The target was the protein with UniProt accession B1L550, or possibly one domain of it. The site considered here spans strands, a helix and nearby loops, and mixes hydrophobic with charged side chains.

Target sequence: MRLPEELLERARDIHSEAPSHRIKLDRVGSFGLKVPVEFKGFLLLAEADVWVSLPEGRRGVDLSRQVEAIYELSNPPKDPFSLCREAAISLLEKLNYADSSGVSIRFDAPLQDGESLKYYGVEISSIASDEIINKIRVEILGMTACPCTAELIRAYKSSEIAATHTQRSLGILEVSTKAEHPDPDKLASIIERAMSSPLRTYTKRPDEGGLVIRSLSNARLAEDVVREMIHLFLEEFGHLPEDTHILAAVRSMESVHMHDIYAERSFSLDEIRKEISSH

Starting design, an 80-residue minibinder: MKVEIRFEGDDPWAFRWALEFMREMAKYYGAEVEYRIEGDRLTIKITGLPERIRRWLARLAEFLAERFGIEVEYTIELKE

The predicted pose of the binder on its target:
């Protein structure tokens, strides 16, 4: 049942009042919105979060205006990076009591895999204040092969048998920068190239054999997958601003263990270059 | 506001996408959604949407028709 609209004229504007406890809030918003985006010609249904800061003297945020701002910009559908940045700016303009705003957009990005598609996870965000900070996180599954077990088996059978356990591993690259968002496909490629082998949606039996042989030939510790991800990232994206922050991580779902293995390194470009050059 | 959107065409993927998106948007506003698929026609009825998104809905319906190459009719009843 809807209430009569004339009640709006008689009701207090609760949002503009001062709160009983004058405490600023960092993020007040609407999370889990569905918005359409267009990515590489594909029309996708993404999930978005929108928020603003709330000063200590204001009781509430006009939540309907937040949502309508991103819906307005999402129609017609456009690329998610433009939507993300433009929505963050629009929030600050429309909700002028805030000193910062943020938008996050999450989607599964399609990637050509032979004659079919596979998908990898993308989350982008833009935080607007006196400057804009852009962040992107890419997650993609690959295959890893254990080098320790491979070496043990080789030593036991004098290299006649190439065997080790293989497993799915989730590679993660996260980049926070004042520059434009890095291309998610390039980040996904870096992660896959650092793994022992990519995963495929569908393979025929000769191709499956090749993937397994590649895995075994390219066995890597989770730690070395992370190191390789960093090396490849610096080759591709070393031109980004020096204060760009990166997280590279791998979570390996080890087939012979009850638990996962995890390796991670975070750094700024300035920091990692000094580290590498000192050796 | 009551909205009825009718899609006519031979593209079940387009129908599924349109229905999924309309359901999610309606859920945000607390609106009720009914739909019916009869051969090459998808009818979506949404009640409880605010009037202020009327133009946005019309633009979206036209975009879907153009993008998927299907015919779209819509009616928007203001009040109730």
């Amino acid at each position: 049942m809807r209430l009569p609209e004339e009640l709006l004229e008689r009701a207090r504007d609760i949002h503009s009042e001062a709160p009983s406890h004058r405490i600023k809030l960092d993020r007040v918003g609407s999370f889990g919105l569905k918005v359409p985006v267009e990515f590489k010609g594909f029309l996708l249904l993404a999930e978005a979060d929108v928020w603003v800061s709330l000063p200590e003297g204001r009781r509430g945020v006009d939540l309907s205006r937040q949502v309508e701002a991103i819906y307005e910009l999402s129609n017609p559908p456009k690329d998610p990076f433009s939507l993300c940045r433009e929505a963050a700016i629009s929030l600050l303009e429309k909700l002028n009591y805030a000193d910062s705003s943020g938008v996050s957009i999450r989607f599964d990005a399609p990637l050509q895999d032979g004659e079919s598609l596979k998908y990898y996870g993308v989350e982008i965000s833009s935080i607007a204040s006196d400057e804009i900070i852009n962040k992107i996180r890419v997650e993609i599954l690959g295959m890893t092969a254990c080098p320790c077990t491979a070496e043990l088996i080789r030593a036991y059978k004098s290299s006649e048998i190439a065997a080790t356990h293989t497993q799915r591993s989730l590679g993660i690259l996260e980049v926070s920068t004042k520059a434009e968002h890095p291309d998610p496909d390039k980040l996904a490629s870096i992660i896959e190239r650092a793994m022992s082998s990519p995963l495929r949606t569908y393979t025929k039996r000769p191709d499956e054999g090749g993937l397994v042989i590649r895995s075994l030939s390219n066995a890597r510790l989770a730690e070395d997958v992370v190191r390789e991800m960093i090396h490849l990232f610096l080759e591709e994206f070393g031109h980004l601003p020096e204060d760009t922050h990166i997280l590279a991580a791998v979570r390996s779902m080890e087939s012979v263990h009850m638990h996962d293995i995890y390796a991670e390194r975070s750094f700024s470009l300035d920091e990692i270059r000094k580290e590498i050059s000192s050796h | 506001m009551k909205v009825e959107i009718r899609f006519e065409g031979d593209d079940p993927w387009a129908f599924r996408w349109a229905l999924e998106f309309m359901r999610e948007m309606a859920k945000y506003y607390g609106a009720e959604v009914e739909y019916r698929i009869e051969g090459d026609r998808l009818t979506i009825k949404i009640t409880g949407l605010p009037e202020r998104i009327r133009r946005w809905l019309a633009r979206l319906a036209e975009f879907l028709a153009e993008r998927f190459g299907i015919e779209v009719e819509y009616t928007i009843e203001l009040k109730e």

All structures and binding outcomes described here were computed rather than measured. Each variant was built on and compared with the best design so far, called the reference.

Variant 1 introduced E20W/Y28L/R59Q into the two helices of the starting design, which had no reliably predicted pose and thus no assignable contacts. The prediction remained equally poor, and the binder still could not be placed with confidence.

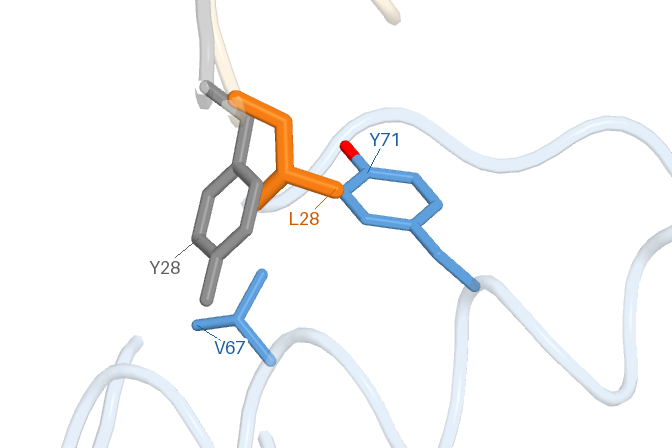
Y28L near target Val67 and Tyr71, with the old binder laid onto the new pose; close-ups show the old side chain in gray, the new in orange and target residues in blue. In every panel, a dashed line is a polar contact in that particular model; the description keeps to bonds found in a majority of the models.

Variant 2 made Y28L/W56I/R59S in the same design, shrinking three helical residues with no known partners. Neither gain nor loss was predicted, and the pose stayed uncertain.

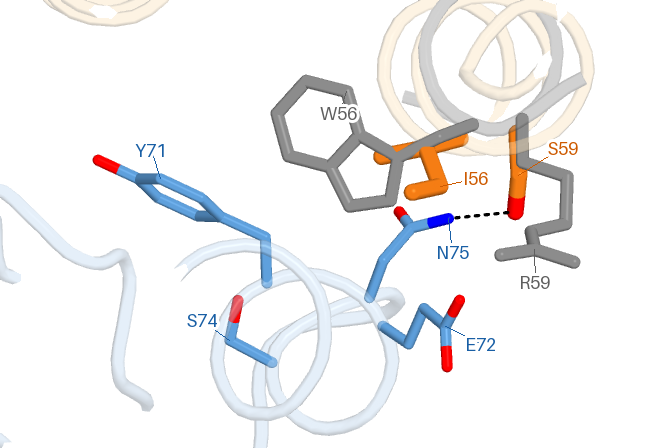
W56I/R59S beside target Tyr71, Glu72, Ser74 and Asn75.

Variant 3 combined M1S/M25A/I70V/L78D, in the binder's first strand, first helix and loops, again with no established contacts. It gave a predicted gain and became the reference. Its placement was still unreliable, so contacts could not explain the improvement.

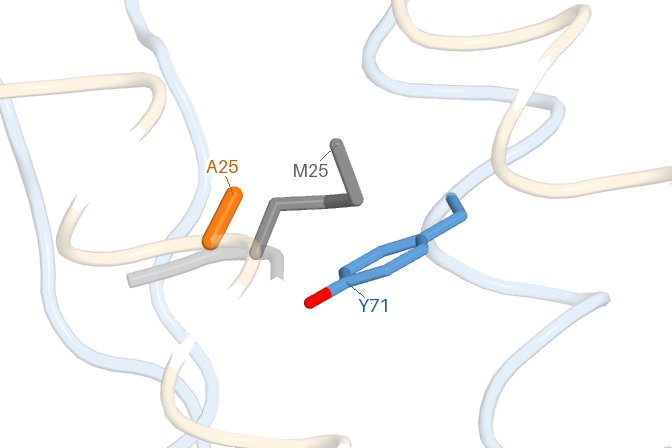
M25A near target Tyr71.

Variant 4 added A25L/I53F/F63Y at helical positions whose partners were still undefined. The predicted gain was large, and all three substitutions were carried forward. In a now credible pose, binder Leu25 and Phe53 rested against target Tyr71, while binder Tyr63 lay on target Pro76 and Pro77 and hydrogen-bonded to target Glu38. Tyrosine plausibly suited this spot by offering a ring to the prolines and a hydroxyl to the carboxylate, although no single substitution could be credited.

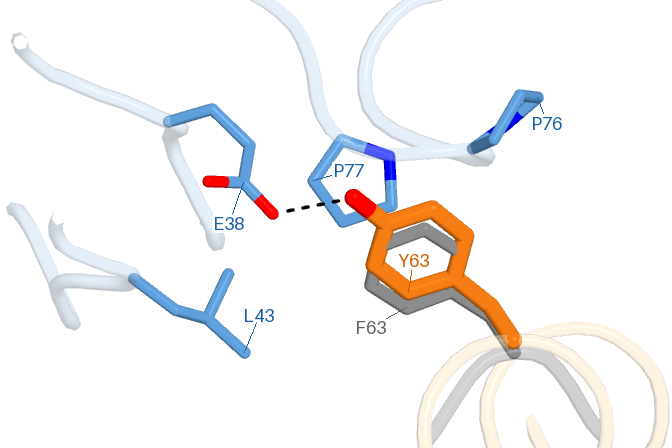
F63Y among target Glu38, Leu43, Pro76 and Pro77.

Variant 5, F53I, removed a ring that packed against target Tyr71. Predicted binding was essentially unchanged, and the reference was kept. Binder Ile53 only grazed that tyrosine, while elsewhere binder Trp17 picked up target Leu44 and Leu45. Phe53 therefore seemed dispensable for the preceding gain.

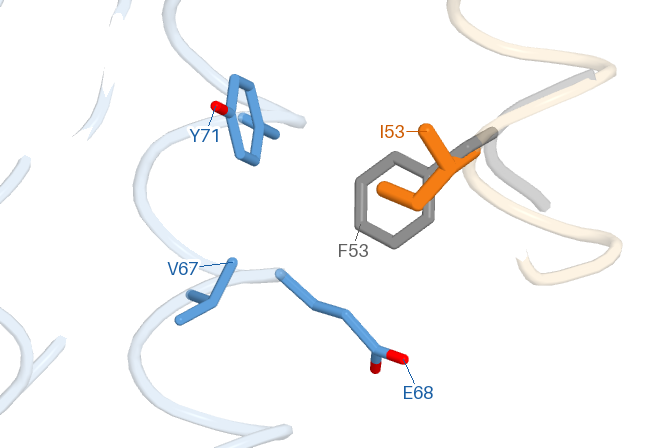
F53I facing target Val67, Glu68 and Tyr71.

Variant 6, T47E, altered a residue in the binder's third strand that had no persistent contact with the target. The result was about neutral, and the substitution was not retained. Binder Glu47 found no partner either, consistent with a position outside the interface, though some packing shifted elsewhere.

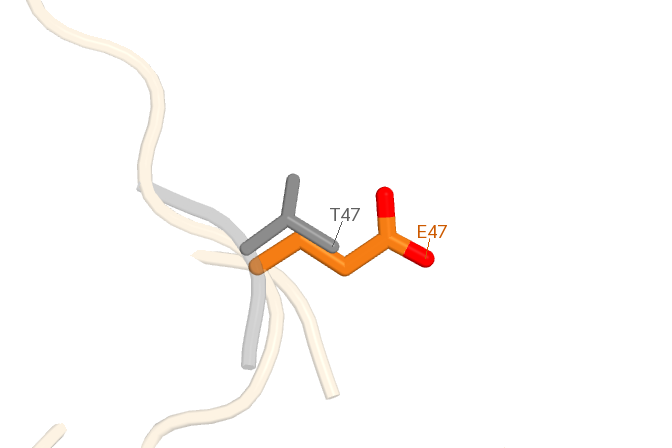
T47E, with no target residue close enough to be drawn.

Variant 7 carried W56L. Binder Trp56 had packed against target Pro36, Tyr71 and Asn75, hydrogen-bonded to the Tyr71 backbone, and used its own backbone to bond with Asn75. A large predicted loss followed, and the binder no longer had a dependable pose. Leucine lacks both the broad indole surface and its NH donor, which suggested that tryptophan anchored the binder through one or both.

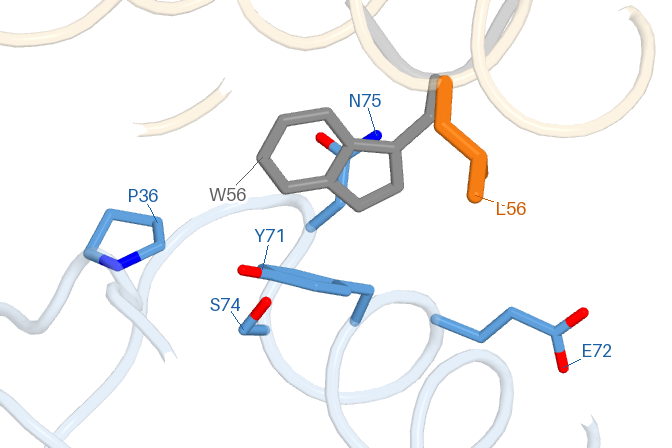
W56L with target Pro36, Tyr71, Glu72, Ser74 and Asn75.

Variant 8, I37L/D40N/F53I, changed two binder residues without lasting contacts and again replaced the ring on target Tyr71. A slight predicted gain made it the reference. Binder Ile53 again made only marginal contact, while binder Trp17, Glu20 and Phe21 gained packing on target Leu44, Leu45 and Lys34, respectively. Because F53I alone had been neutral, the other substitutions may have helped indirectly, but neither engaged the target.

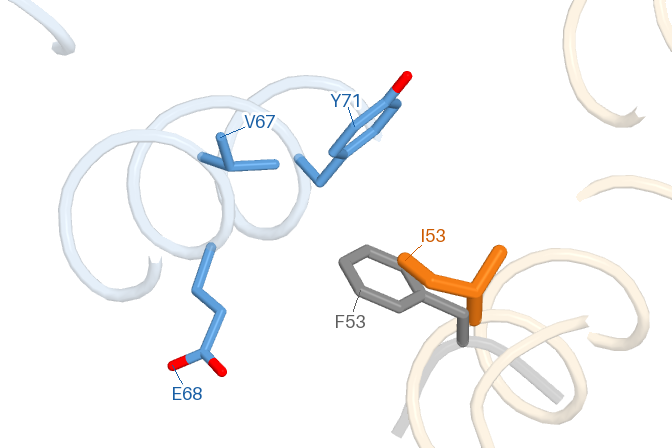
F53I, as part of I37L/D40N/F53I, near target Val67, Glu68 and Tyr71.

In variant 9, F68L replaced a second-helix residue that rested on target Leu43. This produced a predicted loss. Binder Leu68 made no stable contact, and although binder Arg67 now touched target Leu43, binder Trp17 lost its hydrogen bond to that residue's backbone and its packing on target Leu44. Leucine was probably too short to cover this hydrophobic patch.

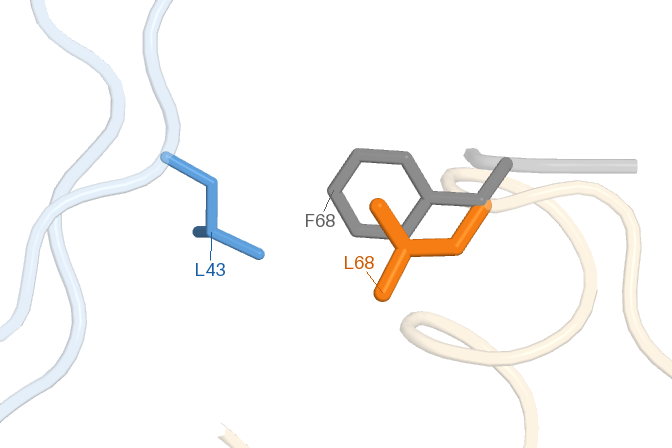
F68L next to target Leu43.

Variant 10, L60F, enlarged a second-helix residue lying against target Pro36 and Pro77. The outcome was a predicted loss. Binder Phe60 touched both prolines, but the first helix's contacts were rearranged: some were added, while binder Trp17, Glu20 and Phe21 lost target Pro36, Leu45 and Lys34, respectively. The bulkier ring may have crowded its neighbours.

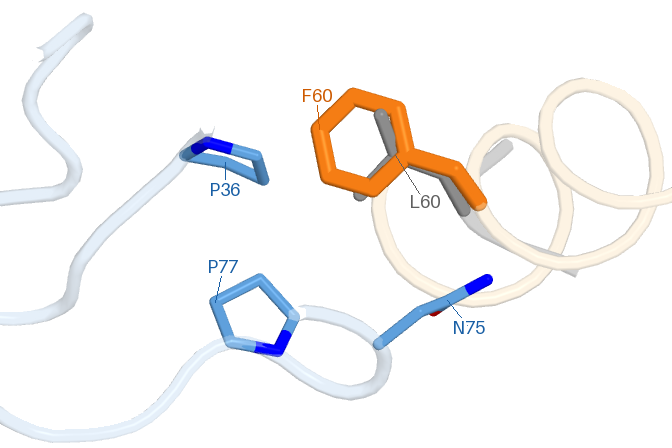
L60F near target Pro36, Asn75 and Pro77.

Variant 11 comprised E38D/Y63F/T75R. The binder's own Glu38 and Thr75 were strand residues without steady partners, whereas its Tyr63 contacted target Glu38, Pro76 and Pro77. A loss was predicted. Binder Phe63 kept the prolines and reached target Leu43, but gave up the hydrogen bond and packing with target Glu38. The missing hydroxyl was the likeliest cause, since the other new residues stayed off the target, but it was not tested alone.

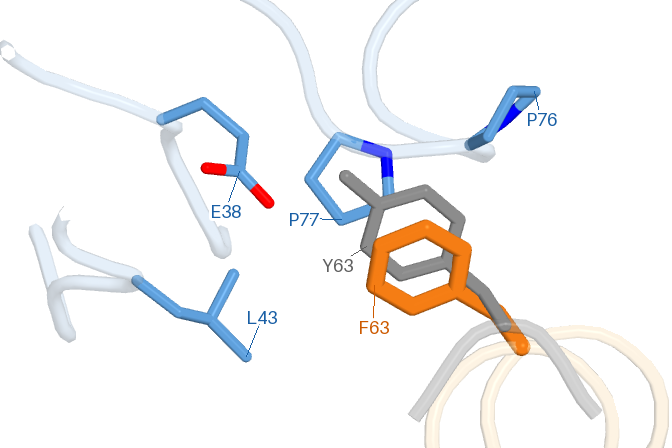
Y63F among target Glu38, Leu43, Pro76 and Pro77.

Variant 12 placed W13Y/E24Y in the first helix, where binder Trp13 had only brushed target Leu43 and binder Glu24 had formed a salt bridge with target Lys34. The pair brought a predicted gain and entered the reference. Binder Tyr13 hydrogen-bonded to the backbone of target Leu43. Binder Tyr24 lay along target Leu33 and Lys34, hydrogen-bonding to the Lys34 backbone and to target Tyr71. Packing and hydrogen bonds along the target's strands apparently outweighed the loss of the salt bridge and of binder Trp17's bond to target Leu43, though each tyrosine's share was unresolved.

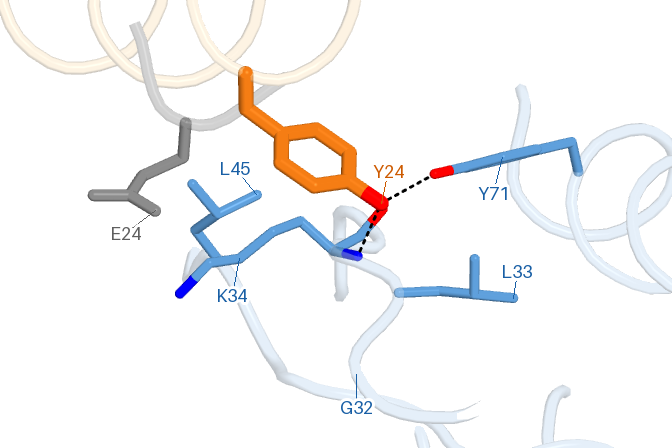
E24Y with target Gly32, Leu33, Lys34, Leu45 and Tyr71.

Variant 13, Y24M/R52K/R67N, replaced the tyrosine on target Leu33 and Lys34 together with two second-helix arginines. Binder Arg52 had formed a salt bridge with target Glu68, and binder Arg67 had paired with target Glu38 and hydrogen-bonded to the backbone of target Gly41. The predicted loss was large, leaving no trustworthy pose. Methionine lacks tyrosine's hydroxyl, asparagine lacks arginine's charge and reach, and lysine keeps the charge with different geometry, so any of the three could have contributed.

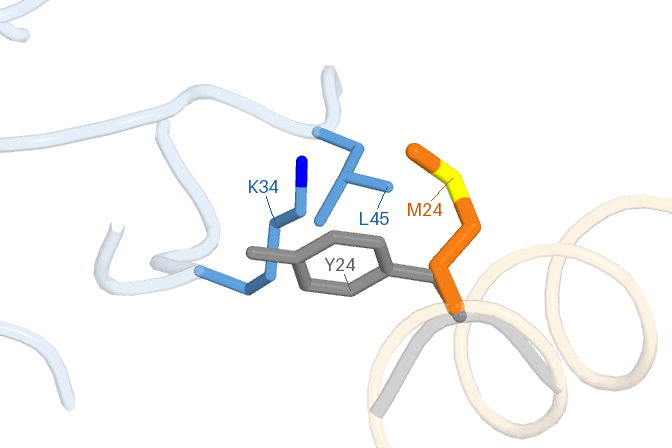
Y24M near target Lys34 and Leu45, with the old binder laid onto the new pose.

Variant 14, F21V, shortened a first-helix residue that spanned target Lys34, Pro36 and Leu45. It resulted in a predicted loss. Binder Val21 reached only Leu45 of these, and binder Tyr24 lost its hydrogen bond to target Tyr71. The small side chain probably left this surface underfilled, and valine's lower helix propensity may have added to the cost.

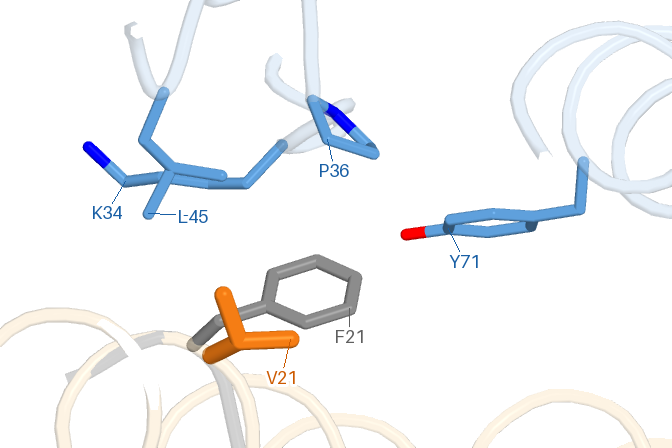
F21V facing target Lys34, Pro36, Leu45 and Tyr71.

Variant 12 was the best design overall, with a confidently modelled interface and a large predicted gain over the start. Its net substitutions were M1S/W13Y/E24Y/M25L/I37L/D40N/F63Y/I70V/L78D.

Final sequence: SKVEIRFEGDDPYAFRWALEFMRYLAKYYGAEVEYRLEGNRLTIKITGLPERIRRWLARLAEYLAERFGVEVEYTIEDKE

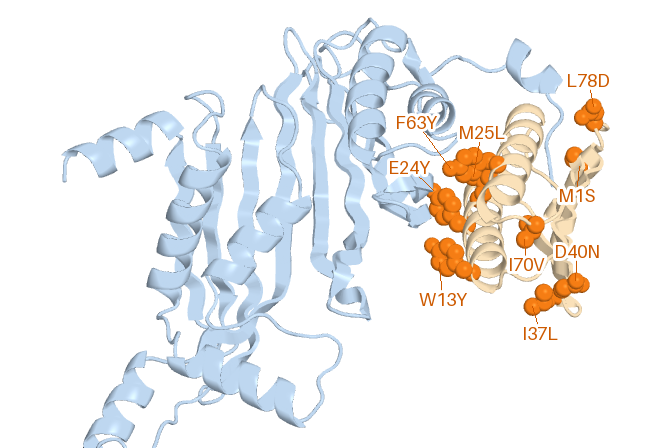
The final complex, with the target in pale blue, the binder in pale orange and side chains that differ from the start as orange spheres.

The predictions favored two binder helices rich in aromatic residues. On the first, Trp17 and Phe21 covered the hydrophobic surface around target Pro36 and Leu45, binder Tyr28 met target Leu33 and Val67, and tyrosines at binder positions 13 and 24 bonded to the target's strand backbone. On the second, the preferred residues were tryptophan at 56 against target Tyr71 and Asn75, leucine at 60 beside target Pro77, probably tyrosine at 63 for target Glu38, and phenylalanine at 68 on target Leu43. Binder Arg52 and Arg67 complemented target Glu68 and Glu38, although neither arginine was tested alone. The models argued against shrinking the rings at binder positions 21, 56 and 68, enlarging position 60 and, less certainly, removing the hydroxyls at 24 and 63. Binder position 53 accepted either isoleucine or phenylalanine.